# Design review: a minibinder for ribose 5-phosphate isomerase B

The target was ribose 5-phosphate isomerase B from Flavobacteriales.

Target sequence: MNITIGSDHAGVEYKSEITHFLEQKKYKILDVGTYTKESVDYPDYAHLVAQEVMAGSEFGILICGSGNGVSMAANKHKGIRAAICWNKEIAKLARNHNNANIISLPARFLKKSDALKIIETFLSEGFDGGRHINRVNKI

Starting binder sequence: NRIAELALRQYRYTIKLKNGQGTPEIIDRARRVVAEAKNVLETDDSYSEQRRGYLRRQIALLEAALAAQ

Here is the predicted structure of the unmutated complex.
């Protein structure tokens, strides 16, 4: 499974830990940056992750303080459905009901151990289809 | 990672050119980054197809922005 991950400067260490965890589980991770703690503009990384999801990555992961800005930027791309997930239940529903293809982690509000569980839930869940198809198509 | 850093540099030039910031210096540097990225794809077989595809997409976007100048 190919996954693309990105973060702003505040999320670099968080992203590194997530990448290591997922690689141990045999996911193939493309990290589009950022790579240092030098201040950067988060929309650049949201756009790069969205582009790669549209081009063939099964999922994207975005890490930012609240997750709001990166989600807004990623959602400008037609076909992208980025969801902010702060617990496992929301991550499950983002997949099951909304066919989300990008998860945004509000890193300032999560323990790293919880973030790993949330990502694992998101990546393991499927889309339920049925009545949700027409609703998702209006996004 | 050299491919990921080259791709990000190309993305940043693409944005500058689309925002009307294409000075002769920026255009020259953008062309050089494209050339470097193409050379990596031609001479280094060690990268995954995911990473190679990512670099190719950024090359295509920057070349399109350069052509519009």
């Amino acid at each position: 499974m190919n996954i693309t991950i990105g973060s702003d400067h505040a999320g670099v260490e968080y992203k590194s830990e997530i990448t290591h965890f997922l690689e141990q589980k045999k996911y193939k991770i493309l990290d589009v940056g950022t790579y240092t703690k030098e201040s950067v503009d988060y929309p650049d990384y949201a756009h790069l992750v969205a582009q790669e999801v549209m081009a063939g990555s099964e999922f994207g992961i975005l890490i930012c303080g609240s997750g709001n800005g990166v989600s807004m930027a990623a959602n400008k791309h037609k076909g992208i459905r980025a969801a902010i997930c702060w617990n496992k239940e929301i991550a499950k529903l983002a997949r099951n009901h909304n066919n989300a293809n990008i998860i945004s982690l509000p890193a300032r509000f999560l323990k790293k151990s919880d973030a790993l569980k949330i990502i694992e839930t998101f990546l393991s869940e499927g889309f339920d289809g049925g009545r949700h198809i027409n609703r998702v198509n209006k996004i | 990672n050299r491919i990921a850093e080259l791709a990000l540099r190309q993305y940043r030039y693409t944005i500058k050119l689309k925002n009307g910031q294409g000075t002769p210096e920026i255009i020259d540097r953008a062309r050089r980054v494209v050339a470097e990225a193409k050379n990596v794809l031609e001479t280094d077989d060690s990268y995954s197809e995911q990473r190679r595809g990512y670099l190719r997409r950024q090359i295509a976007l920057l070349e399109a922005a350069l052509a519009a100048q």

All structures and binding effects described here were predicted by computation, and none was measured.

## Round 1: L61R

L61R, in the binder's third helix, gave a large predicted gain and became the parent sequence. Leucine had only grazed target Q51, whereas arginine lay against it, hydrogen-bonded to it and formed a salt bridge with target E52. A long, positively charged side chain probably suited this polar, acidic patch better.

Elsewhere, binder N1 met target Y35, and binder Y11 reached target H47 and Q51. The gain came even though binder R12 lost its hydrogen bond to target Y45, and binder Q50 let go of target N2 and the I3 backbone.

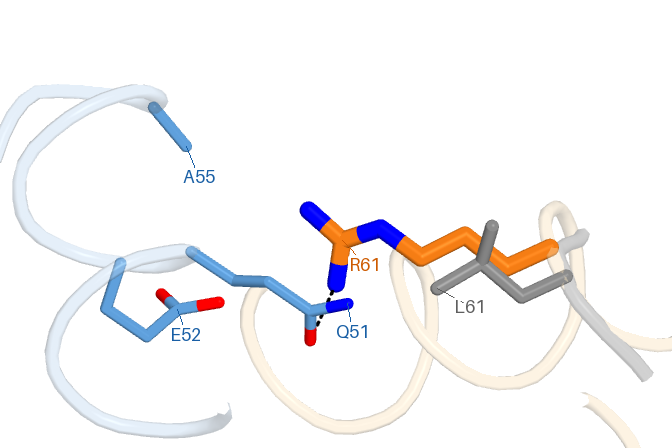
L61R beside target Q51, E52 and A55, with the old side chain gray, the new one orange and target residues blue. Throughout, dashed lines are the polar contacts of just the one model drawn; only those that persist from model to model count as bonds in the text.

## Round 2: Y11K

Y11K, in the first helix, caused a large predicted loss and was dropped. The tyrosine had rested against target D44, H47, L48 and Q51, and with lysine the binder could not be placed reliably. A flexible, charged chain was probably a poor substitute for the broad ring, even with an acidic target residue nearby.

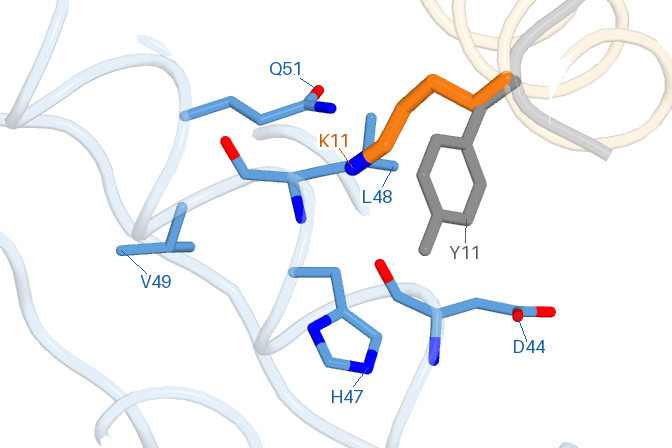
Y11K, with the variant laid onto the parent's pose, near target D44, H47, L48, V49 and Q51.

## Round 3: R12K

The conservative first-helix replacement R12K produced a predicted loss, so arginine stayed. It had formed a salt bridge with target D44, which lysine only brushed. Since the charge was unchanged, arginine's longer reach and forked guanidinium group seemed to be what mattered.

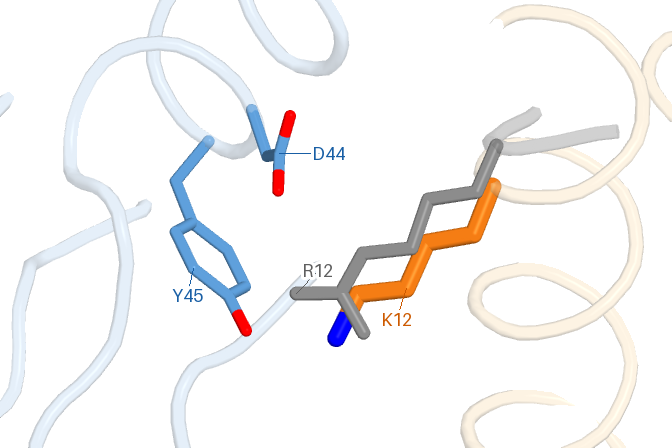
R12K shown with target D44 and Y45.

## Round 4: R51Y

R51Y, in the third helix, brought a predicted gain and joined L61R in the parent sequence. Binder R51 had made only glancing contact with target L30. Tyrosine settled against that leucine and hydrogen-bonded to the backbone of target D31, while binder Q50 recovered its bond to the target I3 backbone. Tyrosine plausibly suited this strand by offering both a ring for the nonpolar side chain and a hydroxyl for the backbone.

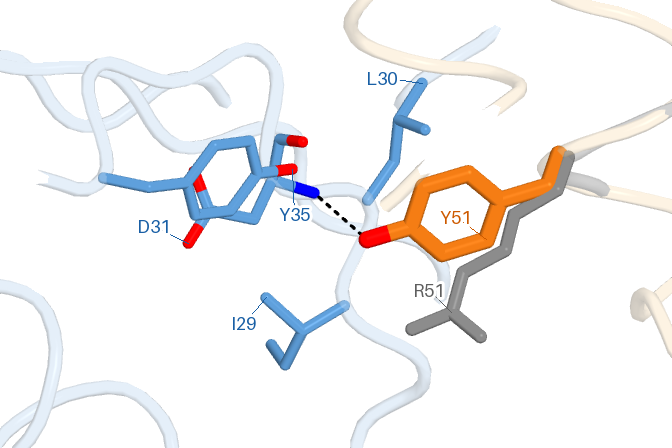
R51Y alongside target I29, L30, D31 and Y35.

## Round 5: V33A

A predicted loss followed V33A in the second helix, and valine was retained. Neither residue held a steady contact with the target, although binder Q50 lost its hydrogen bond to the target I3 backbone. The smaller side chain may have loosened the binder's own packing, but direct contacts did not explain the result.

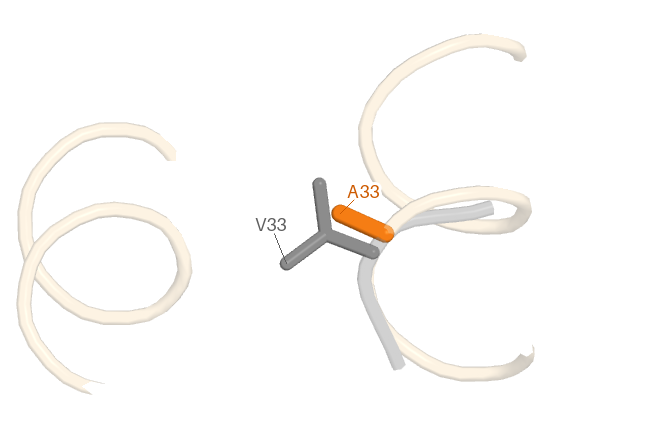
V33A, with no target residue close enough to draw.

## Round 6: Q21E

Q21E, in a binder loop, left predicted binding essentially unchanged and was not carried forward. Neither glutamine nor glutamate engaged the target consistently, so the added negative charge presumably had little to act on.

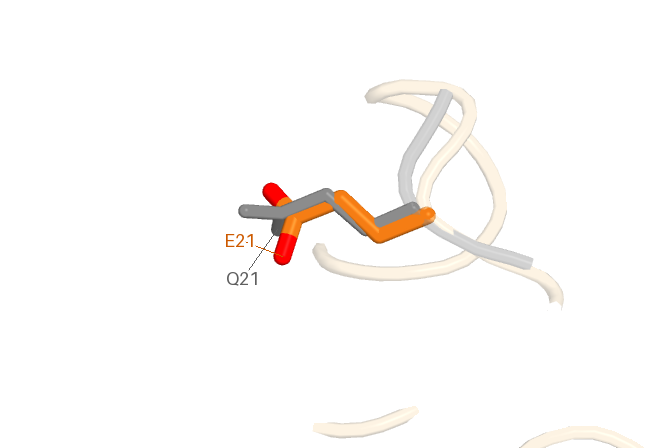
Q21E, with no target residue within drawing range.

## Round 7: N39D

N39D, in the second helix, made no appreciable predicted difference, and the parent sequence stood. This replacement also turned an amide into an acid of similar shape, and again neither side chain had a lasting partner on the target.

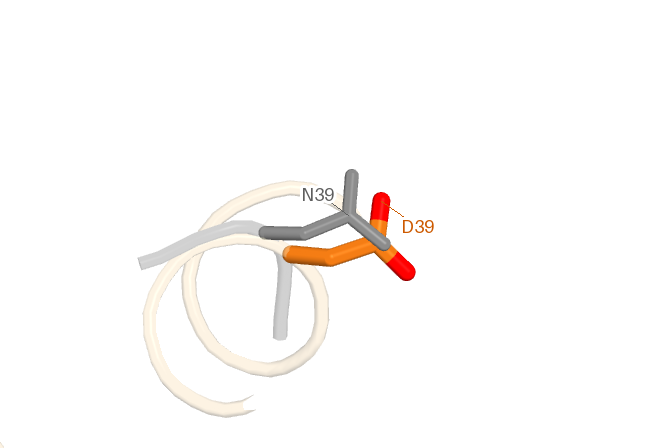
N39D, too far from the target for any of its residues to appear.

## Round 8: Q50L

The third-helix replacement Q50L was predicted to be neutral and was not adopted. Glutamine had hydrogen-bonded to the backbone of target I3 and K28 while leaning on K28 and L30. Leucine gave up those bonds but lay across target N2, K28, I29 and L30. Broader packing apparently made up for the missing polar interactions.

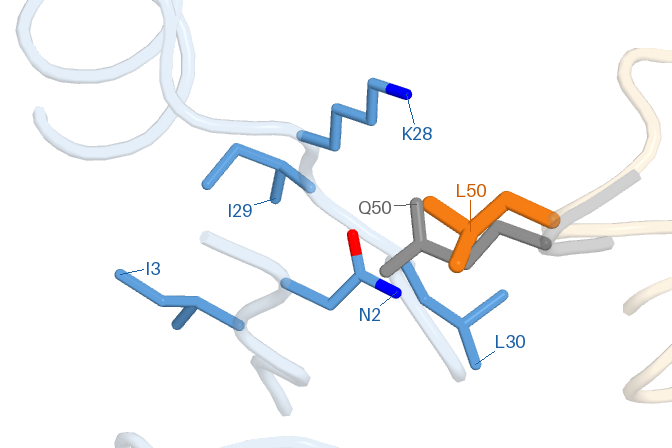
Q50L beside target N2, I3, K28, I29 and L30.

## Round 9: Y51V

Y51V, in the third helix, led to a large predicted loss and was discarded. Valine scarcely reached target L30 and lacked tyrosine's hydrogen bond to the target D31 backbone. Neighbouring binder Q50 also lost its packing and backbone bond with target K28. The short, branched side chain seemed unable to span the gap to the strand.

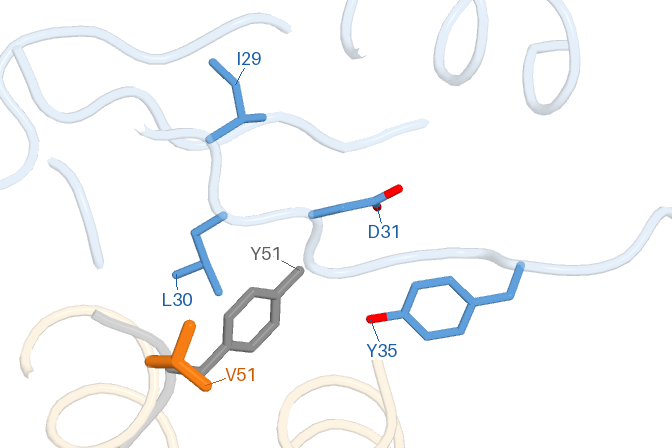
Y51V shown with target I29, L30, D31 and Y35.

## Round 10: A4P

A4P yielded neither a predicted gain nor a loss, so alanine remained. Both residues sat against target Y35. Proline often disrupts helices, but this position lay near the start of the binder's first helix, where its lack of a backbone NH probably cost little.

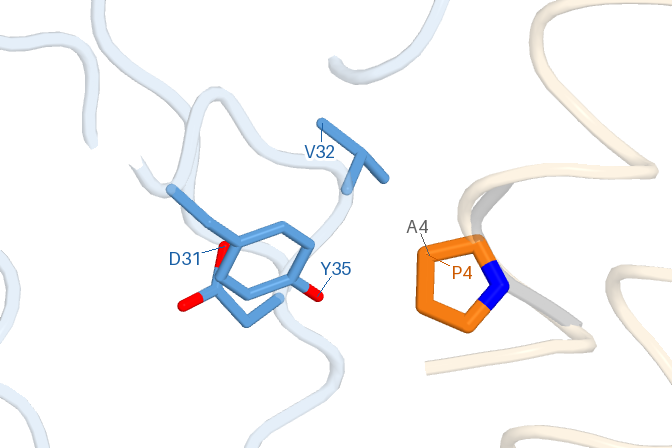
A4P near target D31, V32 and Y35.

## Round 11: Y51N

Y51N, in the third helix, resulted in a predicted loss and was set aside. Asparagine only skimmed target L30 and, although polar, did not reproduce tyrosine's bond to the target D31 backbone. It was probably too short to do either job. The contacts did not explain why it cost less than valine.

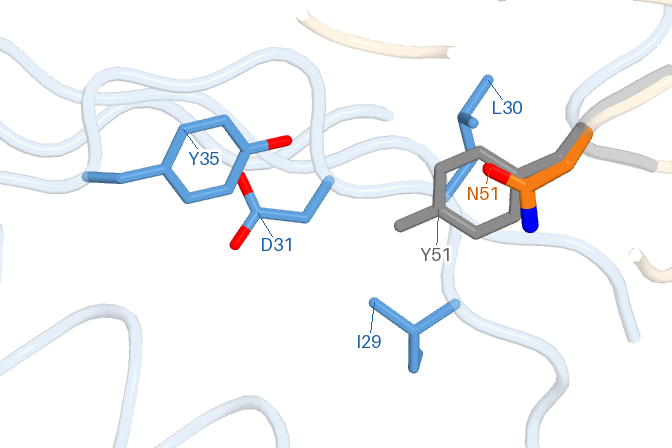
Y51N beside target I29, L30, D31 and Y35.

## Round 12: R57Y

A large predicted loss came with R57Y in the third helix, and the parent sequence was kept. Arginine had formed a salt bridge with target E52 and rested on target A55, while tyrosine leaned on target Q51 instead. Binder R61 stopped packing against that glutamine, and binder L8 picked up target L48. Losing the charge pair was the likeliest main cost.

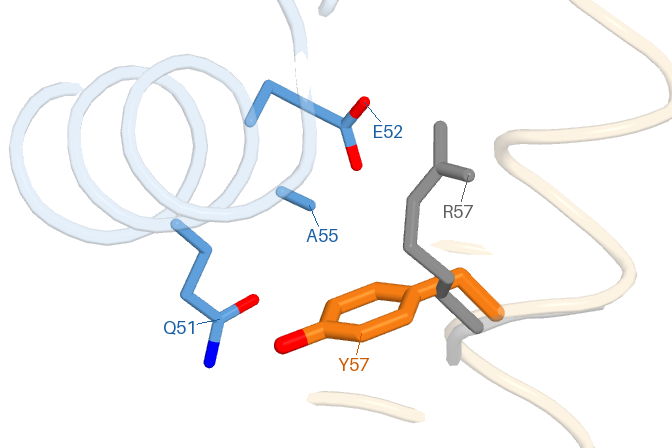
R57Y alongside target Q51, E52 and A55.

## Round 13: R57K

R57K, at the same position, gave a predicted loss and was not retained. Lysine preserved both the salt bridge to target E52 and the contact with target A55, which may explain why it fared better than tyrosine. Although binder L8 gained target L48, binder Y11 lost target D44 and binder Q50 lost its bond to the target I3 backbone. The shorter side chain may have subtly altered how the binder sat.

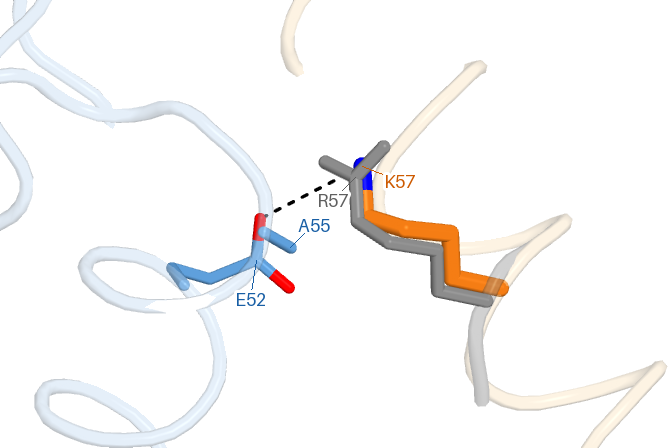
R57K shown with target E52 and A55.

## Round 14: Q58R

The third-helix replacement Q58R also brought a predicted loss, so glutamine stayed. Arginine kept the hydrogen bond to target Q51 and added contact with target L48. However, binder Y11 no longer lay against target Q51, and binder R61 no longer hydrogen-bonded to it. The larger residue probably crowded a site that its neighbours already served well.

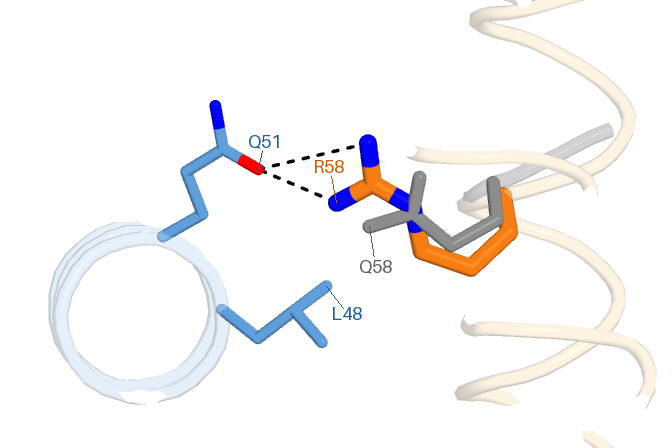
Q58R next to target L48 and Q51.

## Round 15: N1W

N1W, at the binder's amino terminus, caused a large predicted loss and was dropped. Asparagine had rested against target Y35, but tryptophan found no stable contact despite its aromatic surface. Binder Y11 also lost target Q51, while binder R12 regained a hydrogen bond to target Y45. The bulky ring may have fitted poorly, though these changes only partly explained so large an effect.

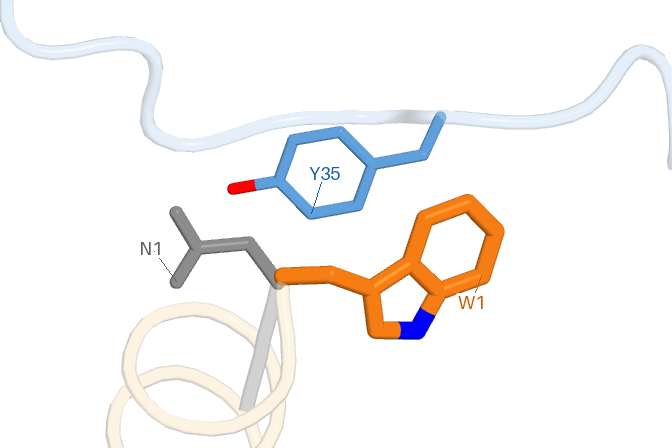
N1W shown with target Y35.

## Round 16: Y51L

With Y51L in the third helix, the predicted loss was large and tyrosine was kept. Leucine still lay against target L30, but the hydrogen bond to the target D31 backbone disappeared. So did binder Q50's bond to the target I3 backbone and binder R57's contact with target A55. Nonpolar contact alone therefore appeared insufficient here.

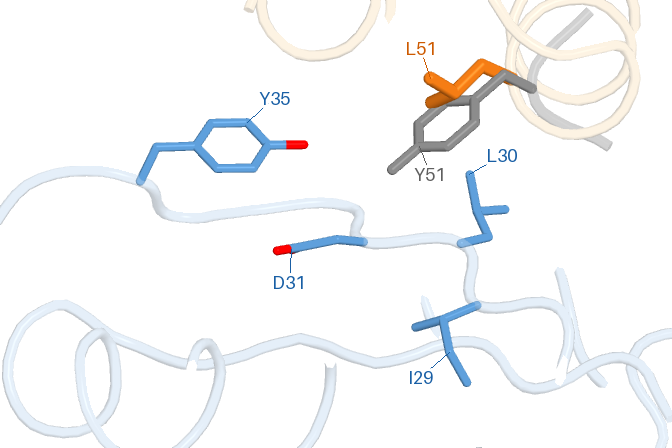
Y51L alongside target I29, L30, D31 and Y35.

## Round 17: Y54E

Y54E, in the third helix, produced a large predicted loss and was discarded. Tyrosine had spanned target L30, V32, L48 and E52, whereas glutamate held no steady contact. The binder shifted, and its Q50 lost target L30 and the backbone bonds to target I3 and K28. A carboxylate was probably ill suited to a mostly hydrophobic patch bordered by another glutamate.

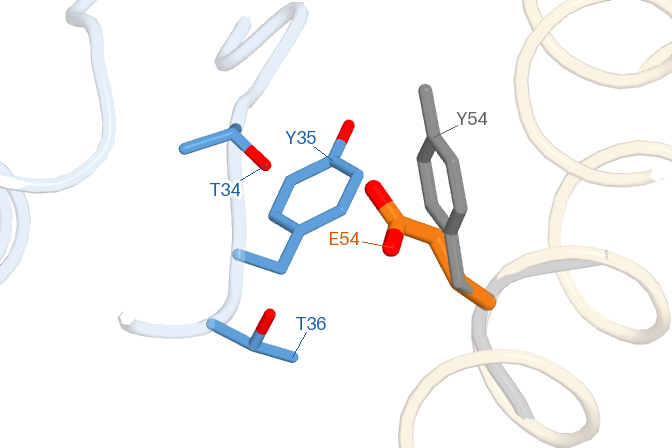
Y54E, with the old binder laid onto the new pose, near target T34, Y35 and T36.

## Round 18: Y54K

Y54K put the opposite charge at that position and also gave a large predicted loss, leaving the parent sequence unchanged. Without the ring between target L30, V32, L48 and E52, no dependable binding arrangement emerged. The losses with both charges suggested that this patch needed a broad, largely nonpolar side chain.

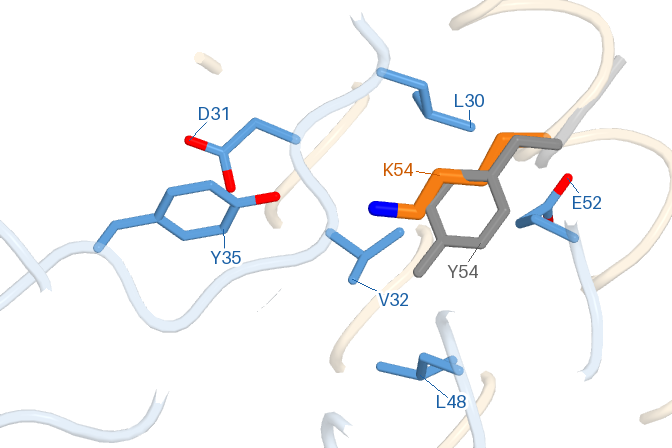
Y54K shown with target L30, D31, V32, Y35, L48 and E52.

## Round 19: R57L

R57L, in the third helix, incurred a large predicted loss and was not carried forward. Leucine could not form arginine's salt bridge and made only faint contact with target E52 and A55. Both uncharged replacements here fared worse than lysine, which pointed to positive charge as the main requirement.

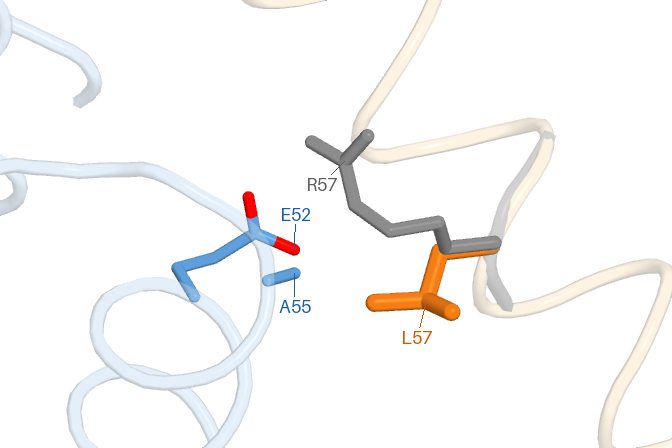
R57L beside target E52 and A55.

## The resulting design

The best design was L61R/R51Y, reached in round 4. It showed a large predicted gain over the start and had a confidently modelled interface.

Final binder sequence: NRIAELALRQYRYTIKLKNGQGTPEIIDRARRVVAEAKNVLETDDSYSEQYRGYLRRQIARLEAALAAQ

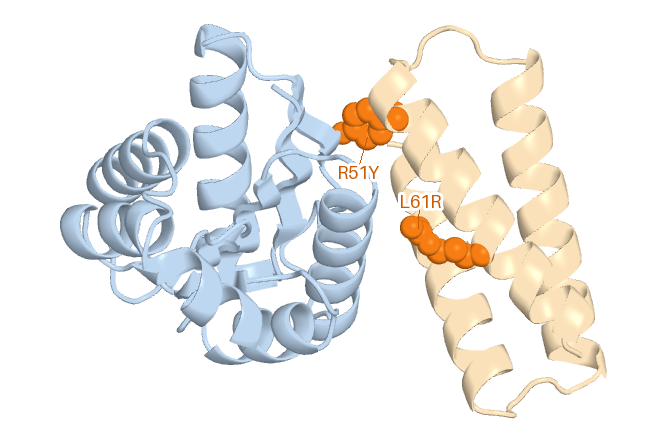
The whole final complex, with the target pale blue, the binder pale orange and the L61R/R51Y side chains as orange spheres.

## What this target wants from a binder

The predictions favored tyrosines as the binder's anchors: Y54 on the mostly hydrophobic patch of target L30, V32, L48 and E52, and Y11 against target D44, H47, L48 and Q51. At binder position 51, only tyrosine among the residues tried both covered target L30 and bonded to the D31 backbone.

Around these rings, they favored arginines, with binder R12 paired to target D44 and binder R57 to target E52. Binder R61 lay against and hydrogen-bonded to target Q51, although its initial salt bridge was absent from the final model. Binder Q58 also bonded to target Q51, and binder N1 rested on target Y35. Binder position 50 accepted glutamine or leucine, and position 4 alanine or proline.

The predictions argued against lysine at binder position 11, either charge at 54, and valine, asparagine or leucine at 51. They also disfavored uncharged residues at 57, lysine for arginine at 12 or 57, extra bulk at 1 or 58, and trimming V33 to alanine, even though it made no steady contact with the target.